How does an antibody grip a patch where acids, bases and amides surround a few nonpolar side chains? Each polar group it covers gives up water and needs a suitable partner in return. That is the problem posed by this site, mostly strands and loops, on a DUF427 domain-containing protein. All structures and binding effects described here are computed predictions rather than measurements.

Target sequence: MAKAMWNGQTVAESESFETVEGNIYFPEESVKREFLRPSSTSSSCPWKGQARYFTLLVDGQENPDAAWYYPDPKPAARSVKHHIAFWRGVEVSK

Starting antibody Fv: VH: QVQLPESGPRLVKPSETLSLTCSVSGESFKKSDVLWTWIRQHPGKGLEWIGNIAGSGRTIYSPSLKTRLTISIDTSKNQFYLRLNSATAADTAVYYCARRVIYVDDDTGTTQYRDVWGQGTTVTVSS VL: DIVMTQSPLSLPVTPGEPASISCRSSQSLSRSGVYSYLDWYLQKPGQSPQLLIYLASNRASGVPDRFSGSGSGTYFTLKISRVEAEDVGVYYCMQSLNGPRTFGQGTKVEIK

Binder residues carry HC for the heavy chain or LC for the light chain, and unprefixed residues belong to the target. Numbering is sequential along each chain and follows no antibody scheme. At the start, CDR-H1 meets R37, CDR-H2 gathers around D59, CDR-H3 covers L57 and E62, and the light chain reaches Q61, P64 and R88. Each variant is built on, and compared with, the best design so far, called the incumbent.

HC W36Y changes a CDR-H1 tryptophan that has no lasting contact with the target. The predicted result for binding is a gain over the incumbent, and the substitution is kept. Tyrosine makes no lasting contact either, so the interface contacts do not explain the gain.

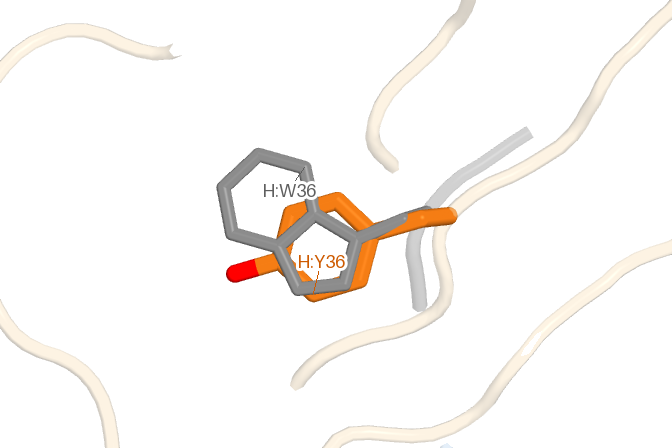
HC W36Y, old side chain gray and new orange, with no target residue (blue in close-ups) near enough to draw. The close-ups each come from a single predicted structure, whose polar contacts are dashed; the description keeps to bonds found in a majority of the models.

HC I102K puts a charge in CDR-H3, where isoleucine rests against L57 and G60. With this substitution, the complex is expected to be far less stable. The variant has no reliable bound arrangement, plausibly because lysine is costly to strip of water beside a leucine.

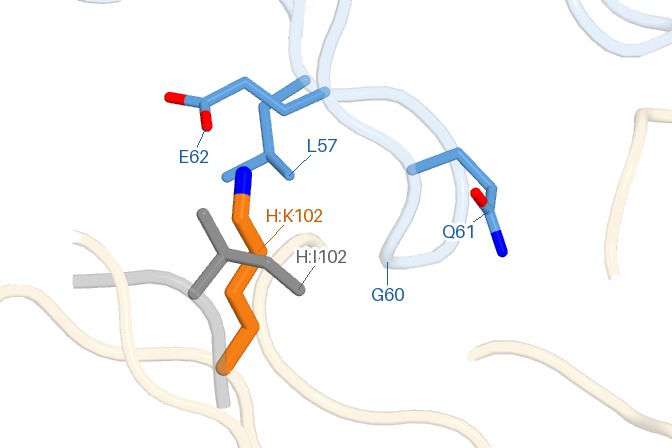
HC I102K with target L57, G60, Q61 and E62.

HC S56D replaces a CDR-H2 serine that hydrogen-bonds to D59. In the model, this variant looks like a far worse binder than the incumbent. Its placement is uncertain, but exchanging a donor for a carboxylate beside another carboxylate probably turns attraction into repulsion.

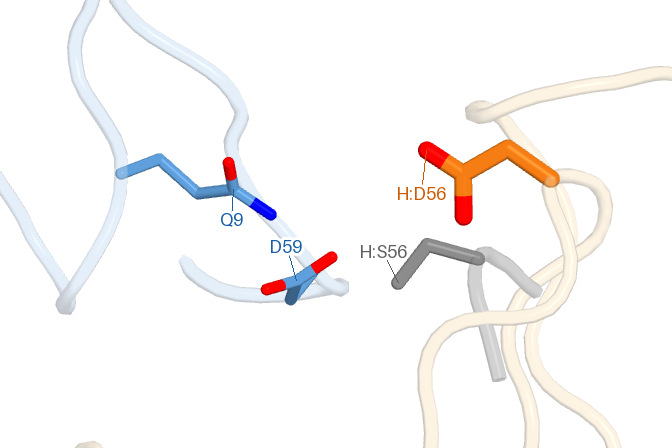
HC S56D with target Q9 and D59.

HC A54Y enlarges a CDR-H2 alanine that sits against D59. Predicted affinity falls steeply. Tyrosine still touches D59 and LC R31 gains contact with N7, but HC Y113 loses its packing against E62. The ring may be too bulky to fit without shifting the interface.

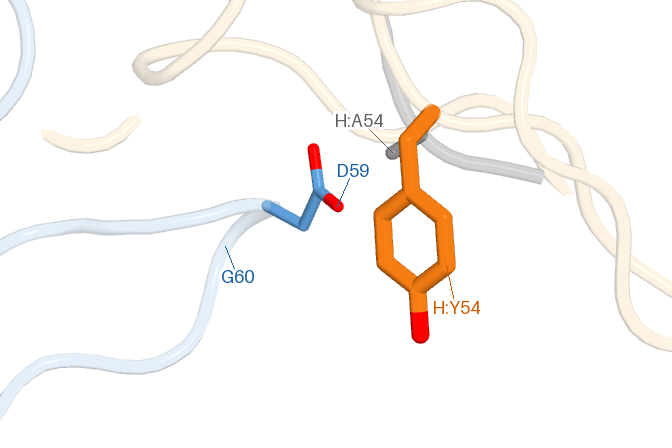
HC A54Y with target D59 and G60.

HC Y113N removes a CDR-H3 ring that lies against E62. Computed binding worsens greatly, and no dependable arrangement emerges. Asparagine is probably too short to cover the glutamate as tyrosine does.

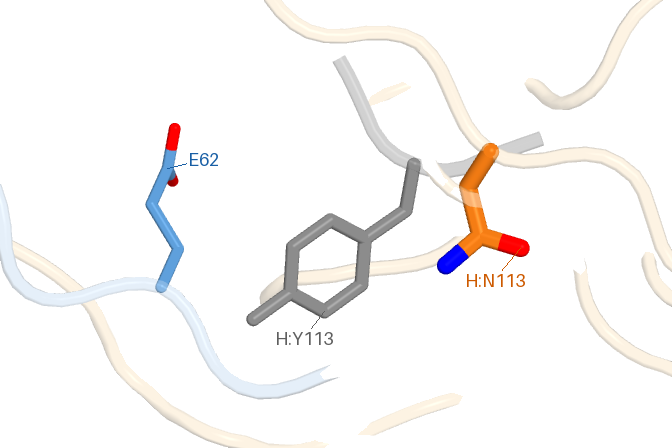
HC Y113N with target E62.

HC D33Q + HC T111Y alters two loops. The CDR-H1 aspartate forms a salt bridge with R37 and touches L57, while the CDR-H3 threonine touches and hydrogen-bonds to E62. The predicted result is a large loss, with the bound geometry unresolved. Removing the charge or adding the ring could be responsible, and the pair cannot tell us which.

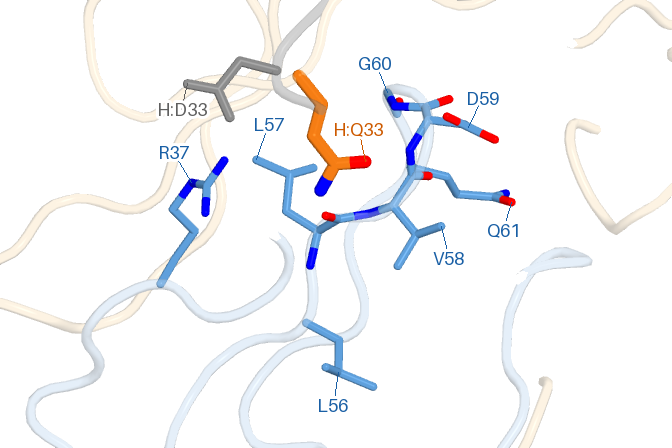
HC D33Q, overlaid on the earlier design's pose, with target R37 and L56 through Q61.

HC G109A + HC D115E lies within CDR-H3. The glycine only grazes P38, S39 and S40, and the aspartate has no persistent target contact. The modelled complex becomes far more stable, and both substitutions enter the incumbent. Alanine now nestles against that target loop, while the glutamate remains unengaged. Elsewhere, HC S32 gains a backbone hydrogen bond with D59 and LC L55 meets P64. HC T108 loses its bond to S40, and packing lapses between HC I102 and G60 and between HC T111 and E62. A methyl group filling a gap is a reasonable explanation, though neither substitution is tested alone.

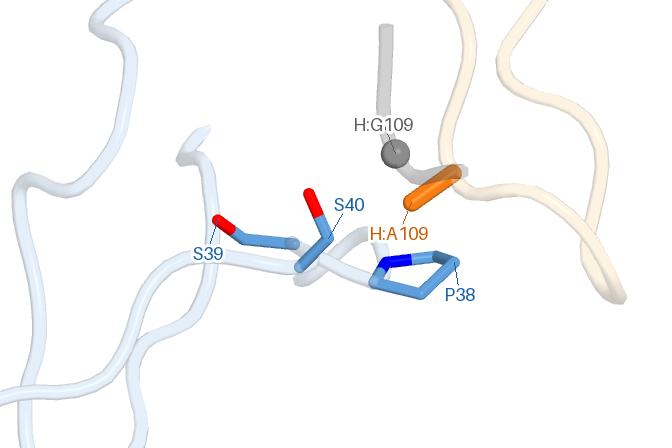
HC G109A with target P38, S39 and S40.

HC V34I + LC R31S changes a CDR-H1 valine that brushes D59 and G60, and a CDR-L1 arginine that leans on W6. The variant looks neither better nor worse in prediction, so the incumbent stays. Isoleucine remains marginal, serine gives up W6, and LC N98 gains a hydrogen bond to Q61. The W6 contact may be dispensable, or the changes may offset each other.

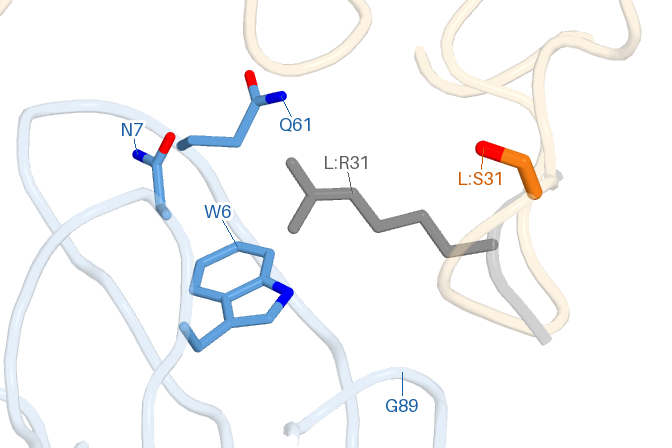
LC R31S with target W6, N7, Q61 and G89.

HC S56N offers a neutral amide in place of the hydroxyl bonded to D59. Predicted affinity falls sharply. Asparagine still hydrogen-bonds to D59, so the contacts alone do not explain the loss. Taken with the aspartate variant, it suggests that size and geometry matter here as well as charge.

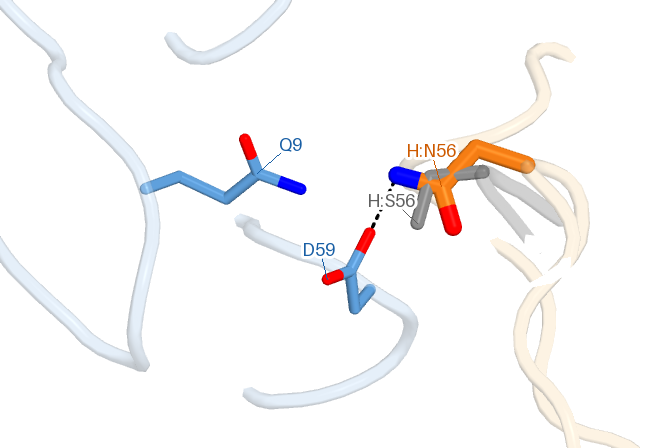
HC S56N with target Q9 and D59.

HC I102L + HC Y113D replaces the isoleucine now against L57 and Q61, and the tyrosine that covers and hydrogen-bonds to E62. Modelled binding worsens greatly, leaving no trustworthy geometry. An acid facing E62 is a likely liability, consistent with the earlier loss of this ring, but leucine may contribute too.

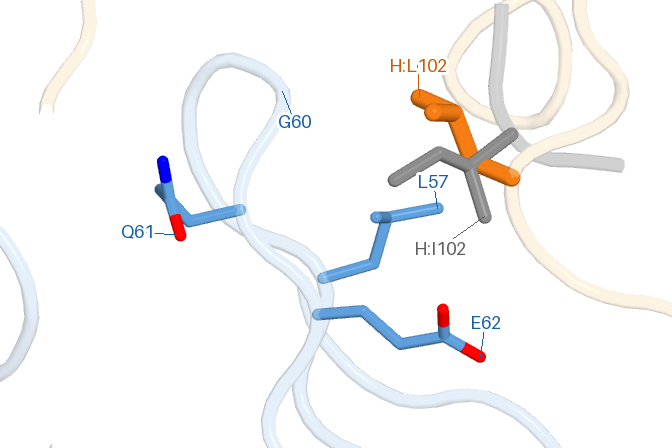
HC I102L with target L57, G60, Q61 and E62.

LC S96M changes a CDR-L3 residue whose backbone hydrogen-bonds to Q61. The computed result is parity with the incumbent, and methionine is not adopted. The bond survives, presumably because a main-chain contact asks little of the side chain.

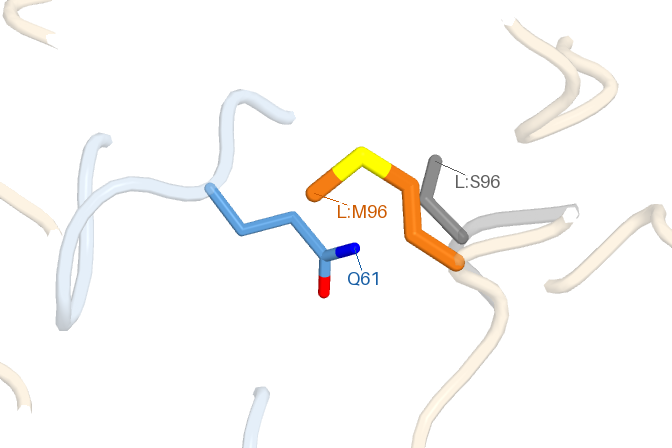
LC S96M with target Q61.

HC A54V adds a branch to the alanine against D59. The complex is expected to be far less stable, and its arrangement is uncertain. Since both valine and tyrosine fare badly, there seems to be little room beyond a methyl group.

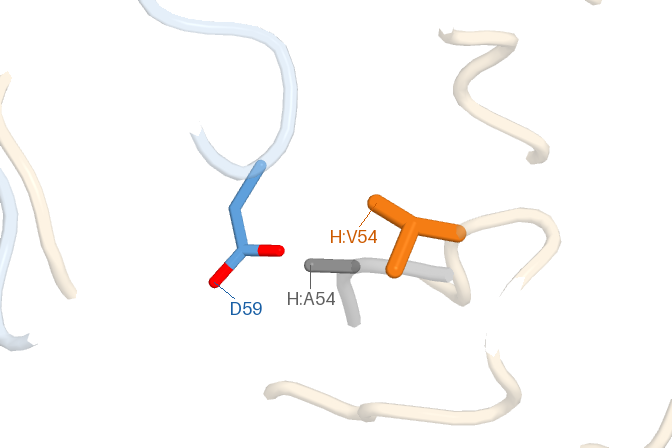
HC A54V with target D59.

HC L35Y + HC I102L changes a CDR-H1 leucine that skims D59 and G60, along with the isoleucine against L57 and Q61. The prediction is a far worse binder, with no well-defined placement. Both variants containing HC I102L lose heavily, which casts suspicion on its altered branching, but each carries another substitution that could account for the loss.

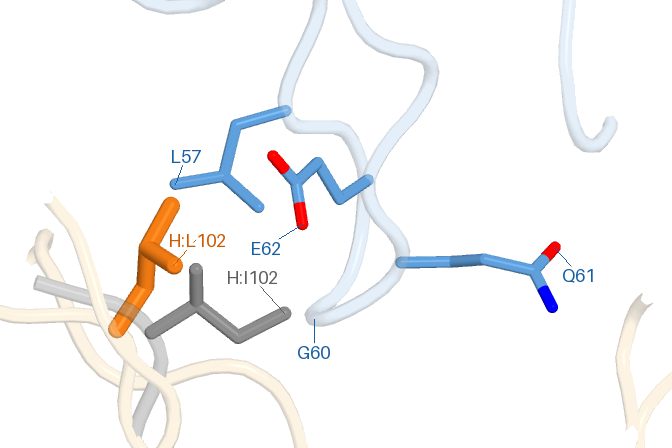
HC I102L, overlaid on the earlier design's pose, with target L57, G60, Q61 and E62.

HC Y103Q + LC V34G replaces a CDR-H3 tyrosine without sustained target contact and a CDR-L1 valine resting on R88. Predicted affinity rises, and both substitutions are carried forward. Glutamine also lacks sustained contact, and glycine scarcely reaches R88. However, the LC G33 backbone now bonds to R88, LC R31 meets G89, and LC R101 bonds to Q61, while HC S32 loses contacts with E34, F35 and R37. Glycine may let CDR-L1 settle differently, although the credit belongs to the pair.

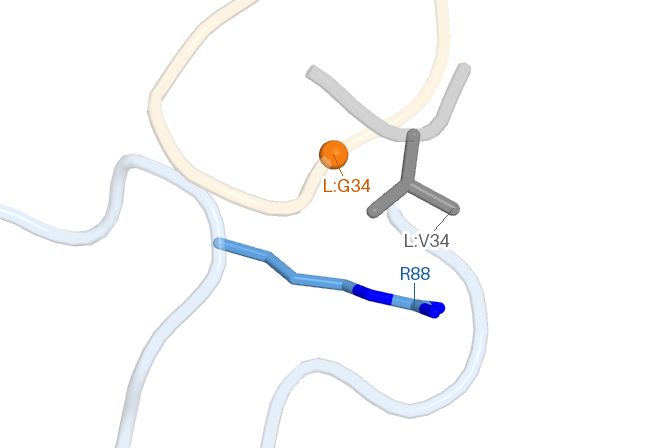
LC V34G with target R88.

HC S32V + HC S56K changes two serines, the first bonded backbone to backbone with G60 and the second bonded to D59. Computed binding worsens greatly. Valine touches F35 and makes backbone bonds with D59 and G60, while lysine leaves D59 for a salt bridge with E34. Losing the small D59 partner is the likely cost, in line with the other HC S56 variants, though valine is not tested separately.

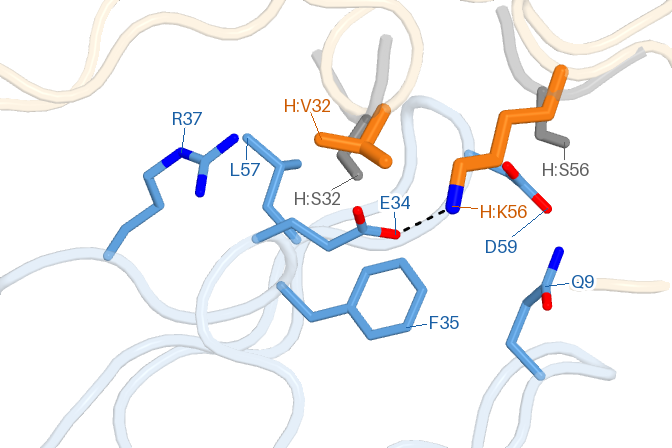
HC S32V + HC S56K with target residues including E34, F35, R37 and D59.

HC S32W places a large ring at the CDR-H1 position whose backbone bonds to G60. The predicted result is parity, and the incumbent stands. Tryptophan spreads over Q9, E34, F35, V58 and D59, hydrogen-bonds to E34, and has backbone bonds with D59 and G60. HC R58 also gains a bond to N7. The cost of covering polar groups may cancel the benefit of the added contact.

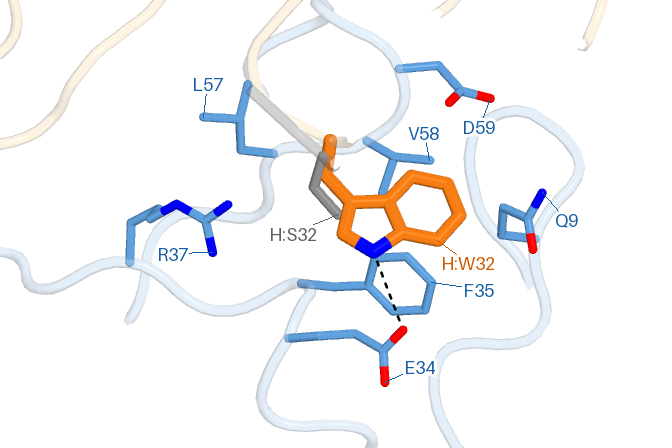
HC S32W with target residues including Q9, E34, F35, V58 and D59.

The best design overall carries HC W36Y + HC Y103Q + HC G109A + HC D115E + LC V34G. It is predicted to bind far better than the start, and its interface is modelled with confidence.

Final sequence: VH: QVQLPESGPRLVKPSETLSLTCSVSGESFKKSDVLYTWIRQHPGKGLEWIGNIAGSGRTIYSPSLKTRLTISIDTSKNQFYLRLNSATAADTAVYYCARRVIQVDDDTATTQYREVWGQGTTVTVSS VL: DIVMTQSPLSLPVTPGEPASISCRSSQSLSRSGGYSYLDWYLQKPGQSPQLLIYLASNRASGVPDRFSGSGSGTYFTLKISRVEAEDVGVYYCMQSLNGPRTFGQGTKVEIK

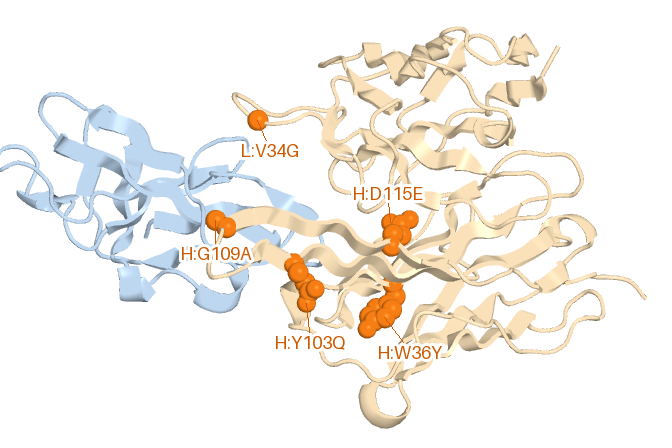
The whole final complex, target pale blue and binder pale orange, with side chains that differ from the start as orange spheres.

The predictions favor small, closely fitted partners around D59: alanine at HC 54 and serine at HC 56, beside the salt bridge from HC R58. They favor nonpolar isoleucine at HC 102 against L57 and tyrosine at HC 113 against E62. On the weaker evidence of paired substitutions, they also favor an acid at HC 33 facing R37, alanine at HC 109 against P38 through S40, and glycine at LC 34, next to the backbone that binds R88. Tyrosine at HC 36 helps without a direct contact.

HC 32 and LC 96 bond through their backbones and accept tryptophan and methionine, respectively, with no predicted gain. What the predictions discourage is bulk or added charge beside D59, a charge against L57, and loss of the ring over E62, even when a variant picks up new contacts elsewhere.